Researcher: The site on this actinomycete L-rhamnose mutarotase mixes aromatic and aliphatic side chains with polar and charged ones. How does a binder cover the greasy parts without stranding polar groups away from water? Ours is a helical minibinder of 90 residues.

The target sequence is: MTRYCFQLQVRPDRIDEYVEAHAAVWPDMVAALADTGWHNYSLFLRRDGLLIGYVESDDLAAAQRAMAATEVNERWQAAMGGFFEDLDVPPDEGFLLLDEVFHLEDQLPATHPASTRSTPSSTSRTKDPS

The starting binder is: GLSEEEERRRRREQKIELLDILEELRKEIDELGDLFSPEEKREIKKILQRIQFYFMMMFFHGPPPNGKFIEPIKKLLEALAEIIKKKKSQ

Modeller: The structures and outcomes here are all computed predictions, untested by experiment. At the start, the binder's second helix lays a largely hydrophobic stretch against the target, while its first helix adds salt bridges. Each round is compared with the baseline, the best design so far.

Researcher: In the model, does changing binder Phe59 to Leu tighten or loosen the complex?

Modeller: Neither; the prediction is about the same, so the baseline stays. In this second-helix position, leucine still meets target Gln64, Met67 and Ala68 but loses Trp38. The ring seems dispensable here.

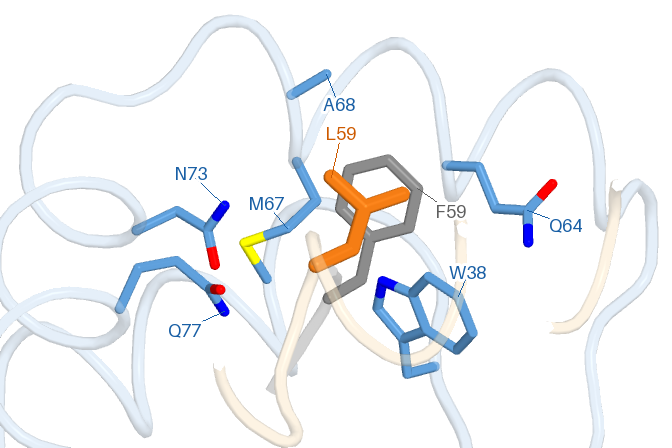
Phe59 to Leu near target Trp38, Gln64, Met67 and Ala68, with the old side chain gray, the new one orange and target residues blue. Here and below, any dashes link polar atoms that lie close in one sampled model; only those that persist from model to model count as bonds in the text.

Researcher: How would you tag neighbouring Met58 to Arg: better, worse or tie?

Modeller: Worse, by prediction. The backbone keeps its hydrogen bond to target Gln77 but loses the one to Asn73. Arginine finds no partner for its charge, and binder Arg11 loses its salt bridge to target Glu74.

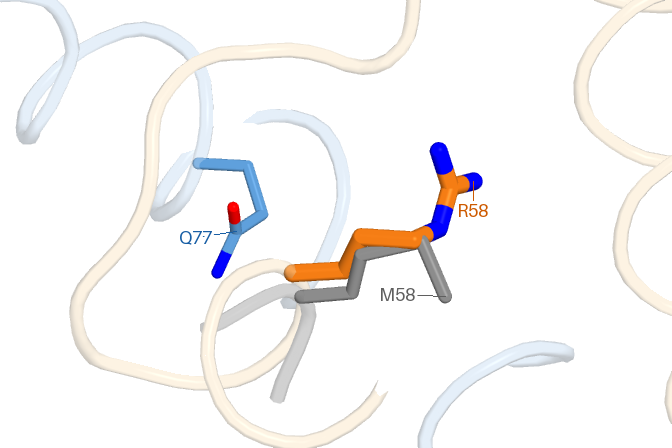
Met58 to Arg beside target Gln77.

Researcher: Do Ile16 to Met, Glu23 to Leu and Gln52 to Asn together do anything to binding?

Modeller: Yes, they are predicted to weaken it. The first two, on the first helix, gain contact around target Arg65. But the shorter Asn52, on the second, loses the hydrogen bond to target Gln64, and the binder shifts and sheds salt bridges. No single replacement can be blamed.

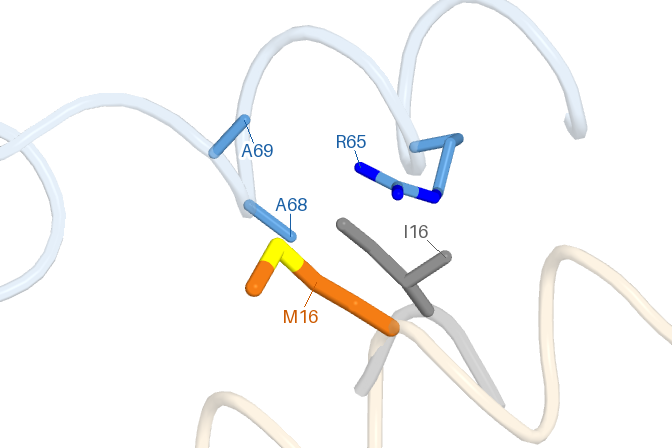
Ile16 to Met beside target Arg65, Ala68 and Ala69.

Researcher: Suppose we change Gln52 to Tyr. Would this be a poorer binder?

Modeller: Yes, a poorer one in the model. Tyrosine reaches target Leu60 but gives up Gln64 and Leu97. Binder Phe60 and His61 lose backbone hydrogen bonds too, suggesting that the bulky ring unsettles the helix's fit.

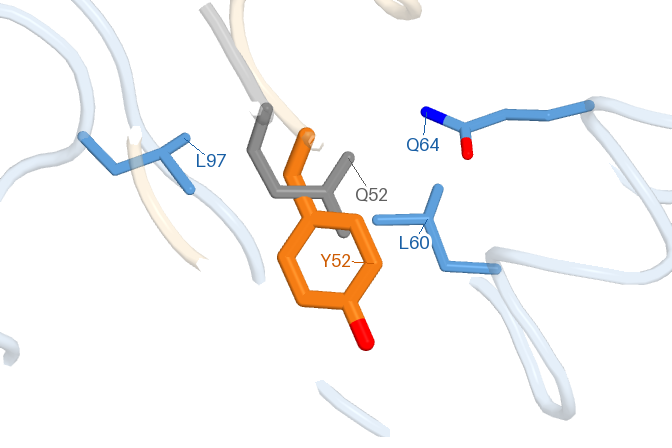
Gln52 to Tyr among target Leu60, Gln64 and Leu97.

Researcher: Rank Gln49 to His against the baseline. Which binds more strongly?

Modeller: Neither; the predictions look equivalent, and Gln49 stays. Both side chains only graze the target loop around Leu97 and Asp99, so little seems to be at stake.

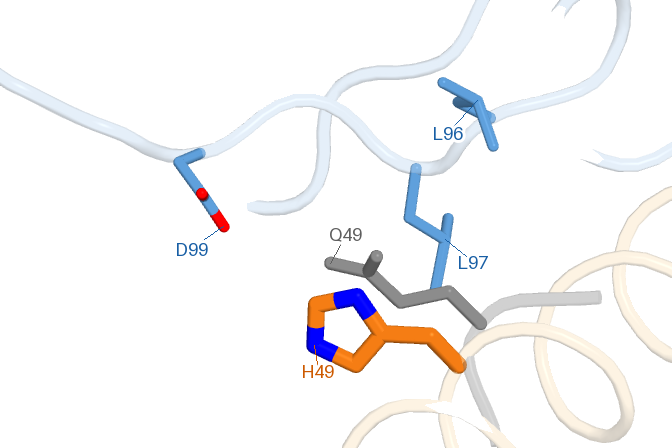
Gln49 to His near target Leu96, Leu97 and Asp99.

Researcher: Does Gln52 to Leu tighten or loosen the modelled complex?

Modeller: It tightens it, and becomes the baseline. Leucine trades the hydrogen bond to target Gln64 for contact with Tyr4, Leu60 and Ala61, a patch that plausibly suits a compact, nonpolar side chain. The binder shifts, losing salt bridges to target Glu74 and Asp99 while its Arg26 gains one to Asp59.

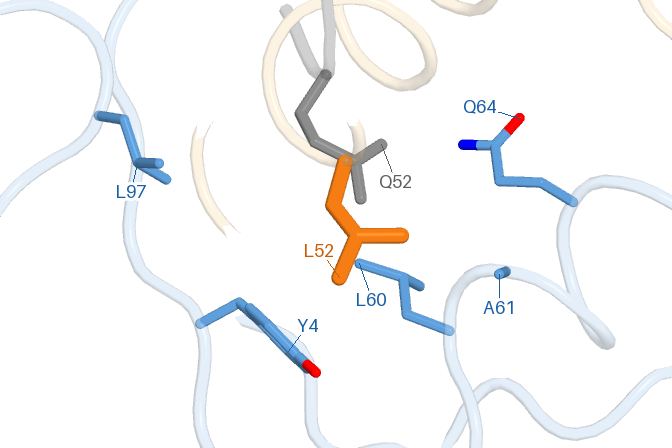
Gln52 to Leu among target Tyr4, Leu60, Ala61, Gln64 and Leu97.

Researcher: What tag goes on Phe53 to Gln, Phe59 to Met and Phe60 to Met together?

Modeller: Worse, in the prediction. Gln53 adds hydrogen bonds to the target backbone at Phe95 and Leu97. However, Met59 retains only target Trp38, and Met60 loses Leu8 and Phe84. The thinner hydrophobic contact may outweigh the new bonds.

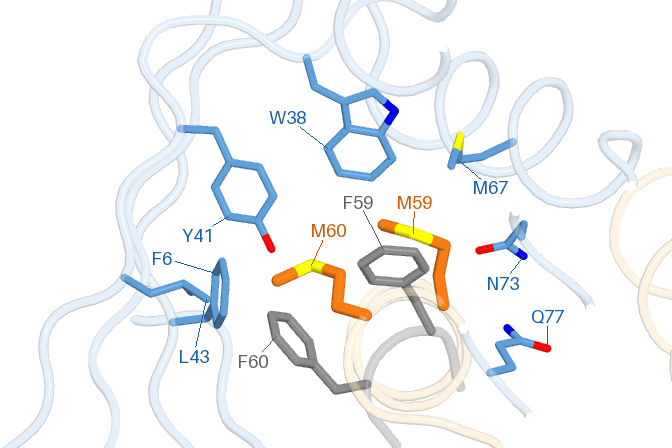
Phe59 to Met and Phe60 to Met near target Phe6, Trp38, Tyr41 and Leu43.

Researcher: Do Leu19 to His, Phe53 to Gln and Phe59 to Leu together affect binding?

Modeller: Yes, they strengthen predicted binding, and all three enter the baseline. His19, on the first helix, keeps target Gln64 and Arg65 but leaves Ala61. Gln53 again bonds to the loop backbone, which phenylalanine's side chain cannot do. Leu59 nestles among target Trp38, Gln64, Met67 and Ala68. The binder also shifts, so the credit belongs to the set.

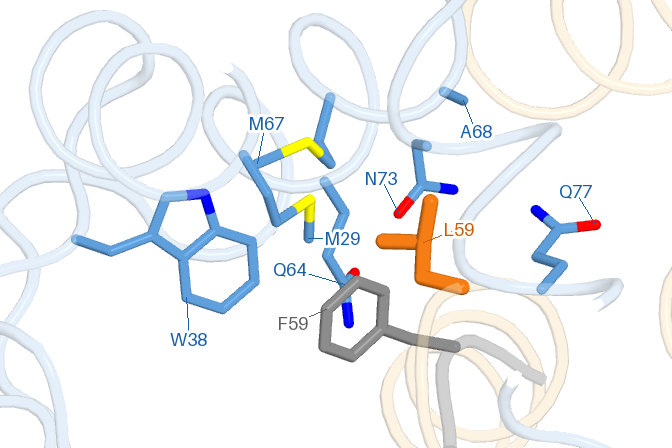
Phe59 to Leu among target Met29, Trp38, Gln64, Met67 and Ala68.

Researcher: Suppose Phe60 becomes Ile. Is the binder poorer?

Modeller: No, it is predicted to be about as good, and Phe60 stays. The ring now lies against target Met29, Leu33, Trp38 and Met67, whereas isoleucine keeps only Trp38. The contacts don't explain why this costs so little.

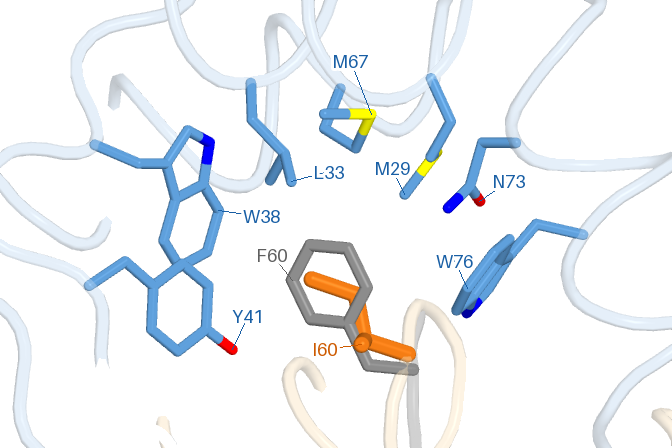
Phe60 to Ile near target Met29, Leu33, Trp38 and Met67.

Researcher: Which binds more strongly, the baseline or a variant with Leu52 to Met, Phe55 to Leu and Phe60 to Tyr?

Modeller: The baseline, by a large predicted margin. Met52 keeps target Leu60 and Ala61 but loses a backbone hydrogen bond to Gln64, which Leu55 now only brushes. Tyr60 leaves the Trp38 patch for Phe6, Leu8 and Leu43, and hydrogen bonds to target Tyr41. Their separate effects are unknown.

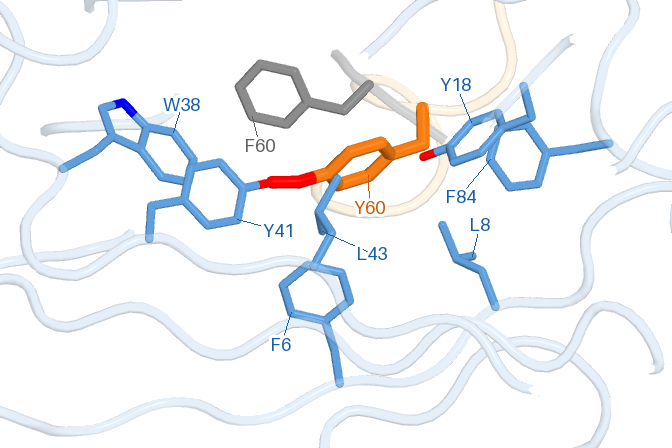
Phe60 to Tyr among target Phe6, Leu8, Trp38, Tyr41 and Leu43.

Researcher: Does Leu52 to Lys tighten or loosen the complex?

Modeller: It loosens the modelled complex greatly. Lysine touches target Leu60 and Leu97 but loses Ala61 and the backbone bond to Gln64. Holding an unpaired charge between leucines is probably costly.

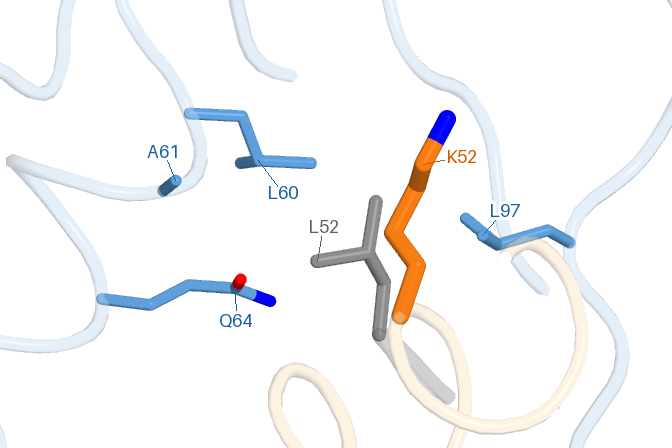
Leu52 to Lys among target Leu60, Ala61, Gln64 and Leu97.

Researcher: Better, worse or tie for Met56 to Phe?

Modeller: Far worse, as computed. Methionine reaches from the second helix to target Phe6, Trp38, Gln64 and Phe95. The ring exchanges Trp38 and Gln64 for Tyr4, Leu60 and Leu97, and the binder moves. This space appears to need a flexible chain.

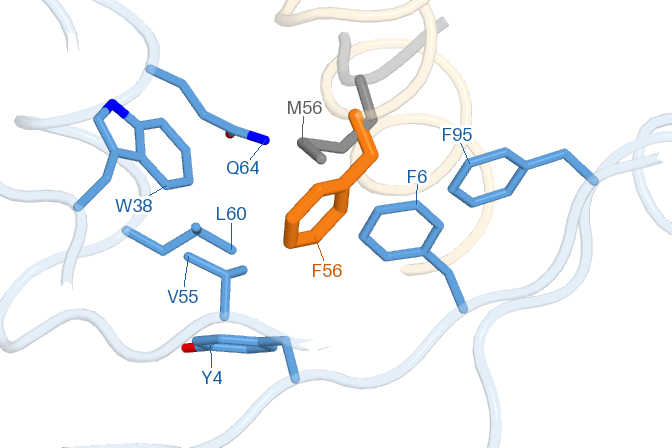
Met56 to Phe among target Tyr4, Phe6, Trp38, Leu60, Gln64 and Phe95.

Researcher: Does Met58 to Gln do anything to binding?

Modeller: Yes, it sharply weakens predicted binding. Its backbone keeps the bond to target Gln77 and gains one to Asn73, while binder Leu59 loses its own to Asn73. That exchange hardly explains so large a drop.

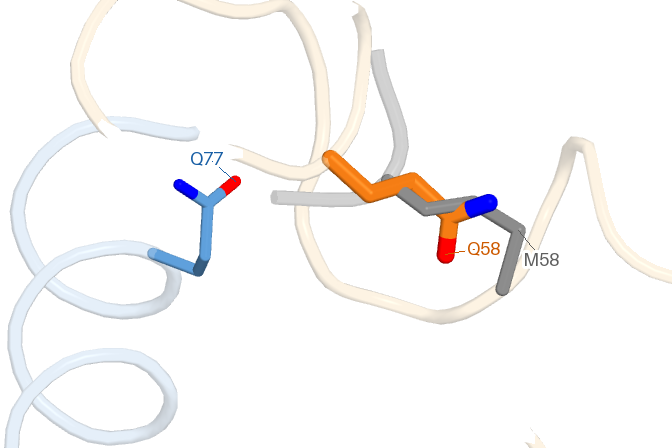
Met58 to Gln beside target Gln77.

Researcher: With His19 to Tyr, would we have a poorer binder?

Modeller: Yes, a much poorer one by prediction. Tyrosine keeps target Gln64 and Arg65 and adds Ala68, but binder Arg26, Leu52 and Phe55 lose contacts along that same target helix. The larger ring may disturb their seating.

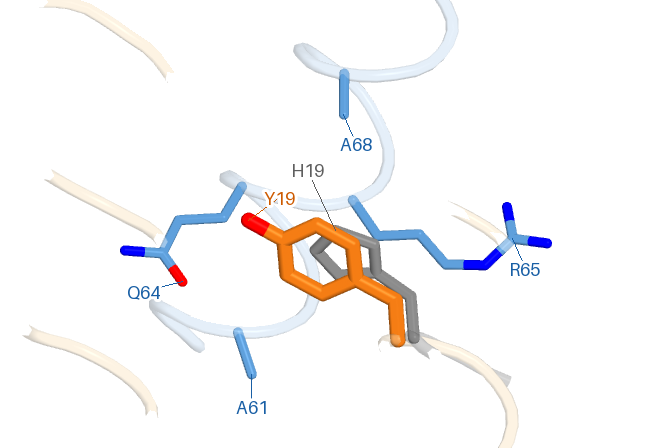
His19 to Tyr near target Ala61, Gln64, Arg65 and Ala68.

Researcher: How does Lys68 to Tyr rank against the baseline?

Modeller: The variant appears stronger in the model and becomes the baseline. Neither side chain, on the third helix, touches the target consistently. Binder Pro64 gains contact with target Gly81, and binder Lys15 loses a hydrogen bond to Gln77. Any benefit is presumably indirect, and these contacts don't account for it.

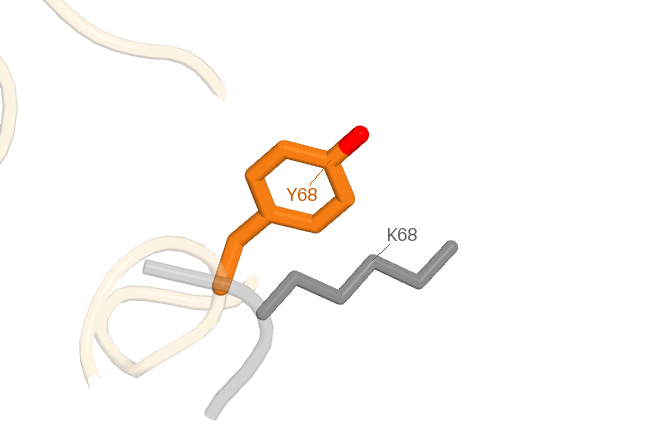
Lys68 to Tyr, with no target residue close enough to be drawn.

Researcher: Do Lys46 to Tyr, Gln49 to Lys and Met58 to Leu together tighten or loosen the complex?

Modeller: They loosen it in the prediction. Positions 46 and 58 make little contact before or after. Lys49 gains a salt bridge to target Asp99 and a bond to the Leu97 backbone. Yet binder Gln53 and His61 lose hydrogen bonds to target Phe95 and Tyr41, respectively, which may matter more.

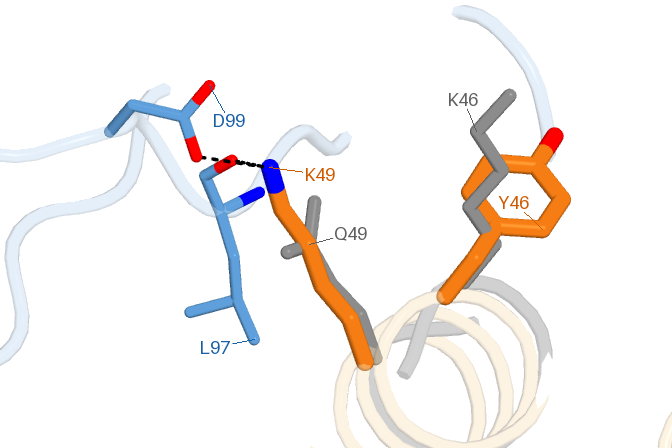
Gln49 to Lys and Lys46 to Tyr, with target Leu97 and Asp99.

Researcher: And the tag for His61 to Leu?

Modeller: Far worse, the model says. At the end of the second helix, histidine sits among target Phe6, Leu8, Leu43, Phe84 and Phe95 and hydrogen bonds to Tyr41. Leucine gains Leu87 but loses Phe6, Leu43 and that bond. This greasy pocket seems to reward a ring that can also satisfy a hydroxyl.

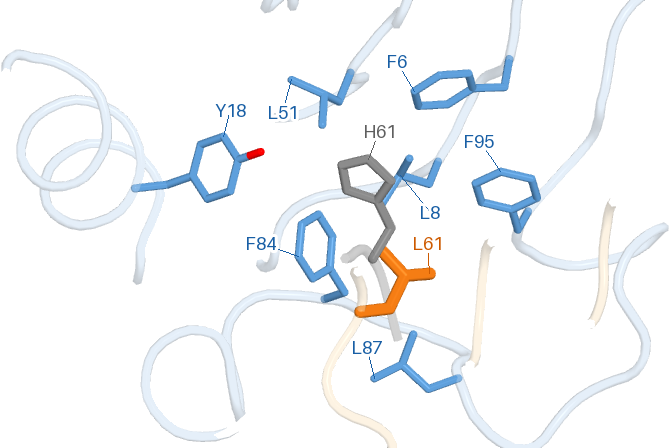
His61 to Leu among target Phe6, Leu8, Phe84, Leu87 and Phe95.

Researcher: Does Pro65 to Lys affect binding?

Modeller: Yes, it is predicted to weaken it. This loop proline has no lasting target contact, and lysine only skims target Glu85. Binder Leu59 loses its hold on target Ala68 and Asn73. Proline's rigidity may help position the neighbouring helix.

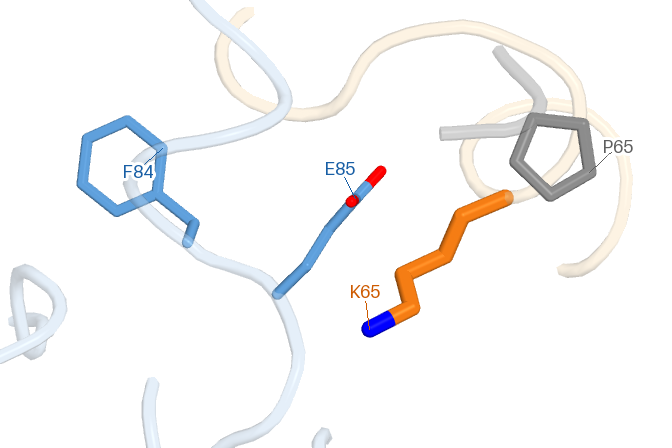
Pro65 to Lys near target Phe84 and Glu85.

Researcher: Which design comes out best overall?

Modeller: The one carrying Leu19 to His, Gln52 to Leu, Phe53 to Gln, Phe59 to Leu and Lys68 to Tyr. It is predicted to bind far better than the start, with a confidently modelled interface.

Its sequence is: GLSEEEERRRRREQKIELHDILEELRKEIDELGDLFSPEEKREIKKILQRILQYFMMMLFHGPPPNGYFIEPIKKLLEALAEIIKKKKSQ

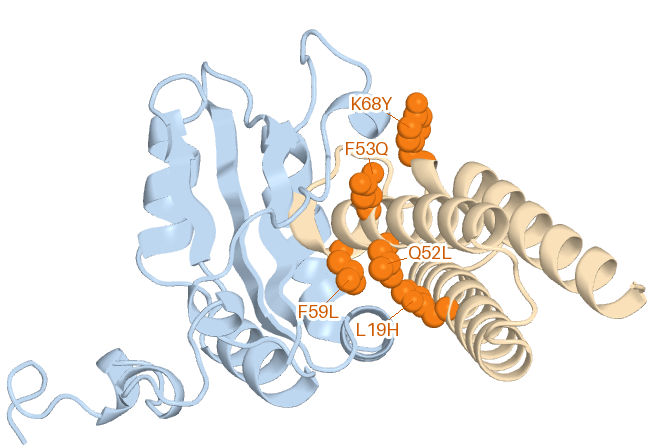
The whole final complex, with the target pale blue, the binder pale orange and side chains that differ from the start as orange spheres.

Researcher: So what does this target want from a binder?

Modeller: The predictions favor a closely fitted second helix: compact, nonpolar Leu52 against target Leu60 and Ala61, flexible Met56 between Phe6 and Trp38, and His61 bonded to target Tyr41. Binder positions 59 and 60 suit hydrophobic side chains, with some latitude in size. Gln53, which bonds to the target loop's backbone, and His19, beside target Arg65, are supported only as a set with Leu59. Around the edge, binder Arg12, Asp20 and Arg26 pair with target Glu74, Arg65 and Asp59.

The predictions also favor Met58, Pro65 and Tyr68 on the binder, although these make little direct contact. They argue against tyrosine at 19 or 52, phenylalanine at 56, a charge at 52, arginine or glutamine at 58, and leucine at 61. Several of those add a contact while displacing others, so judge each replacement across the whole interface.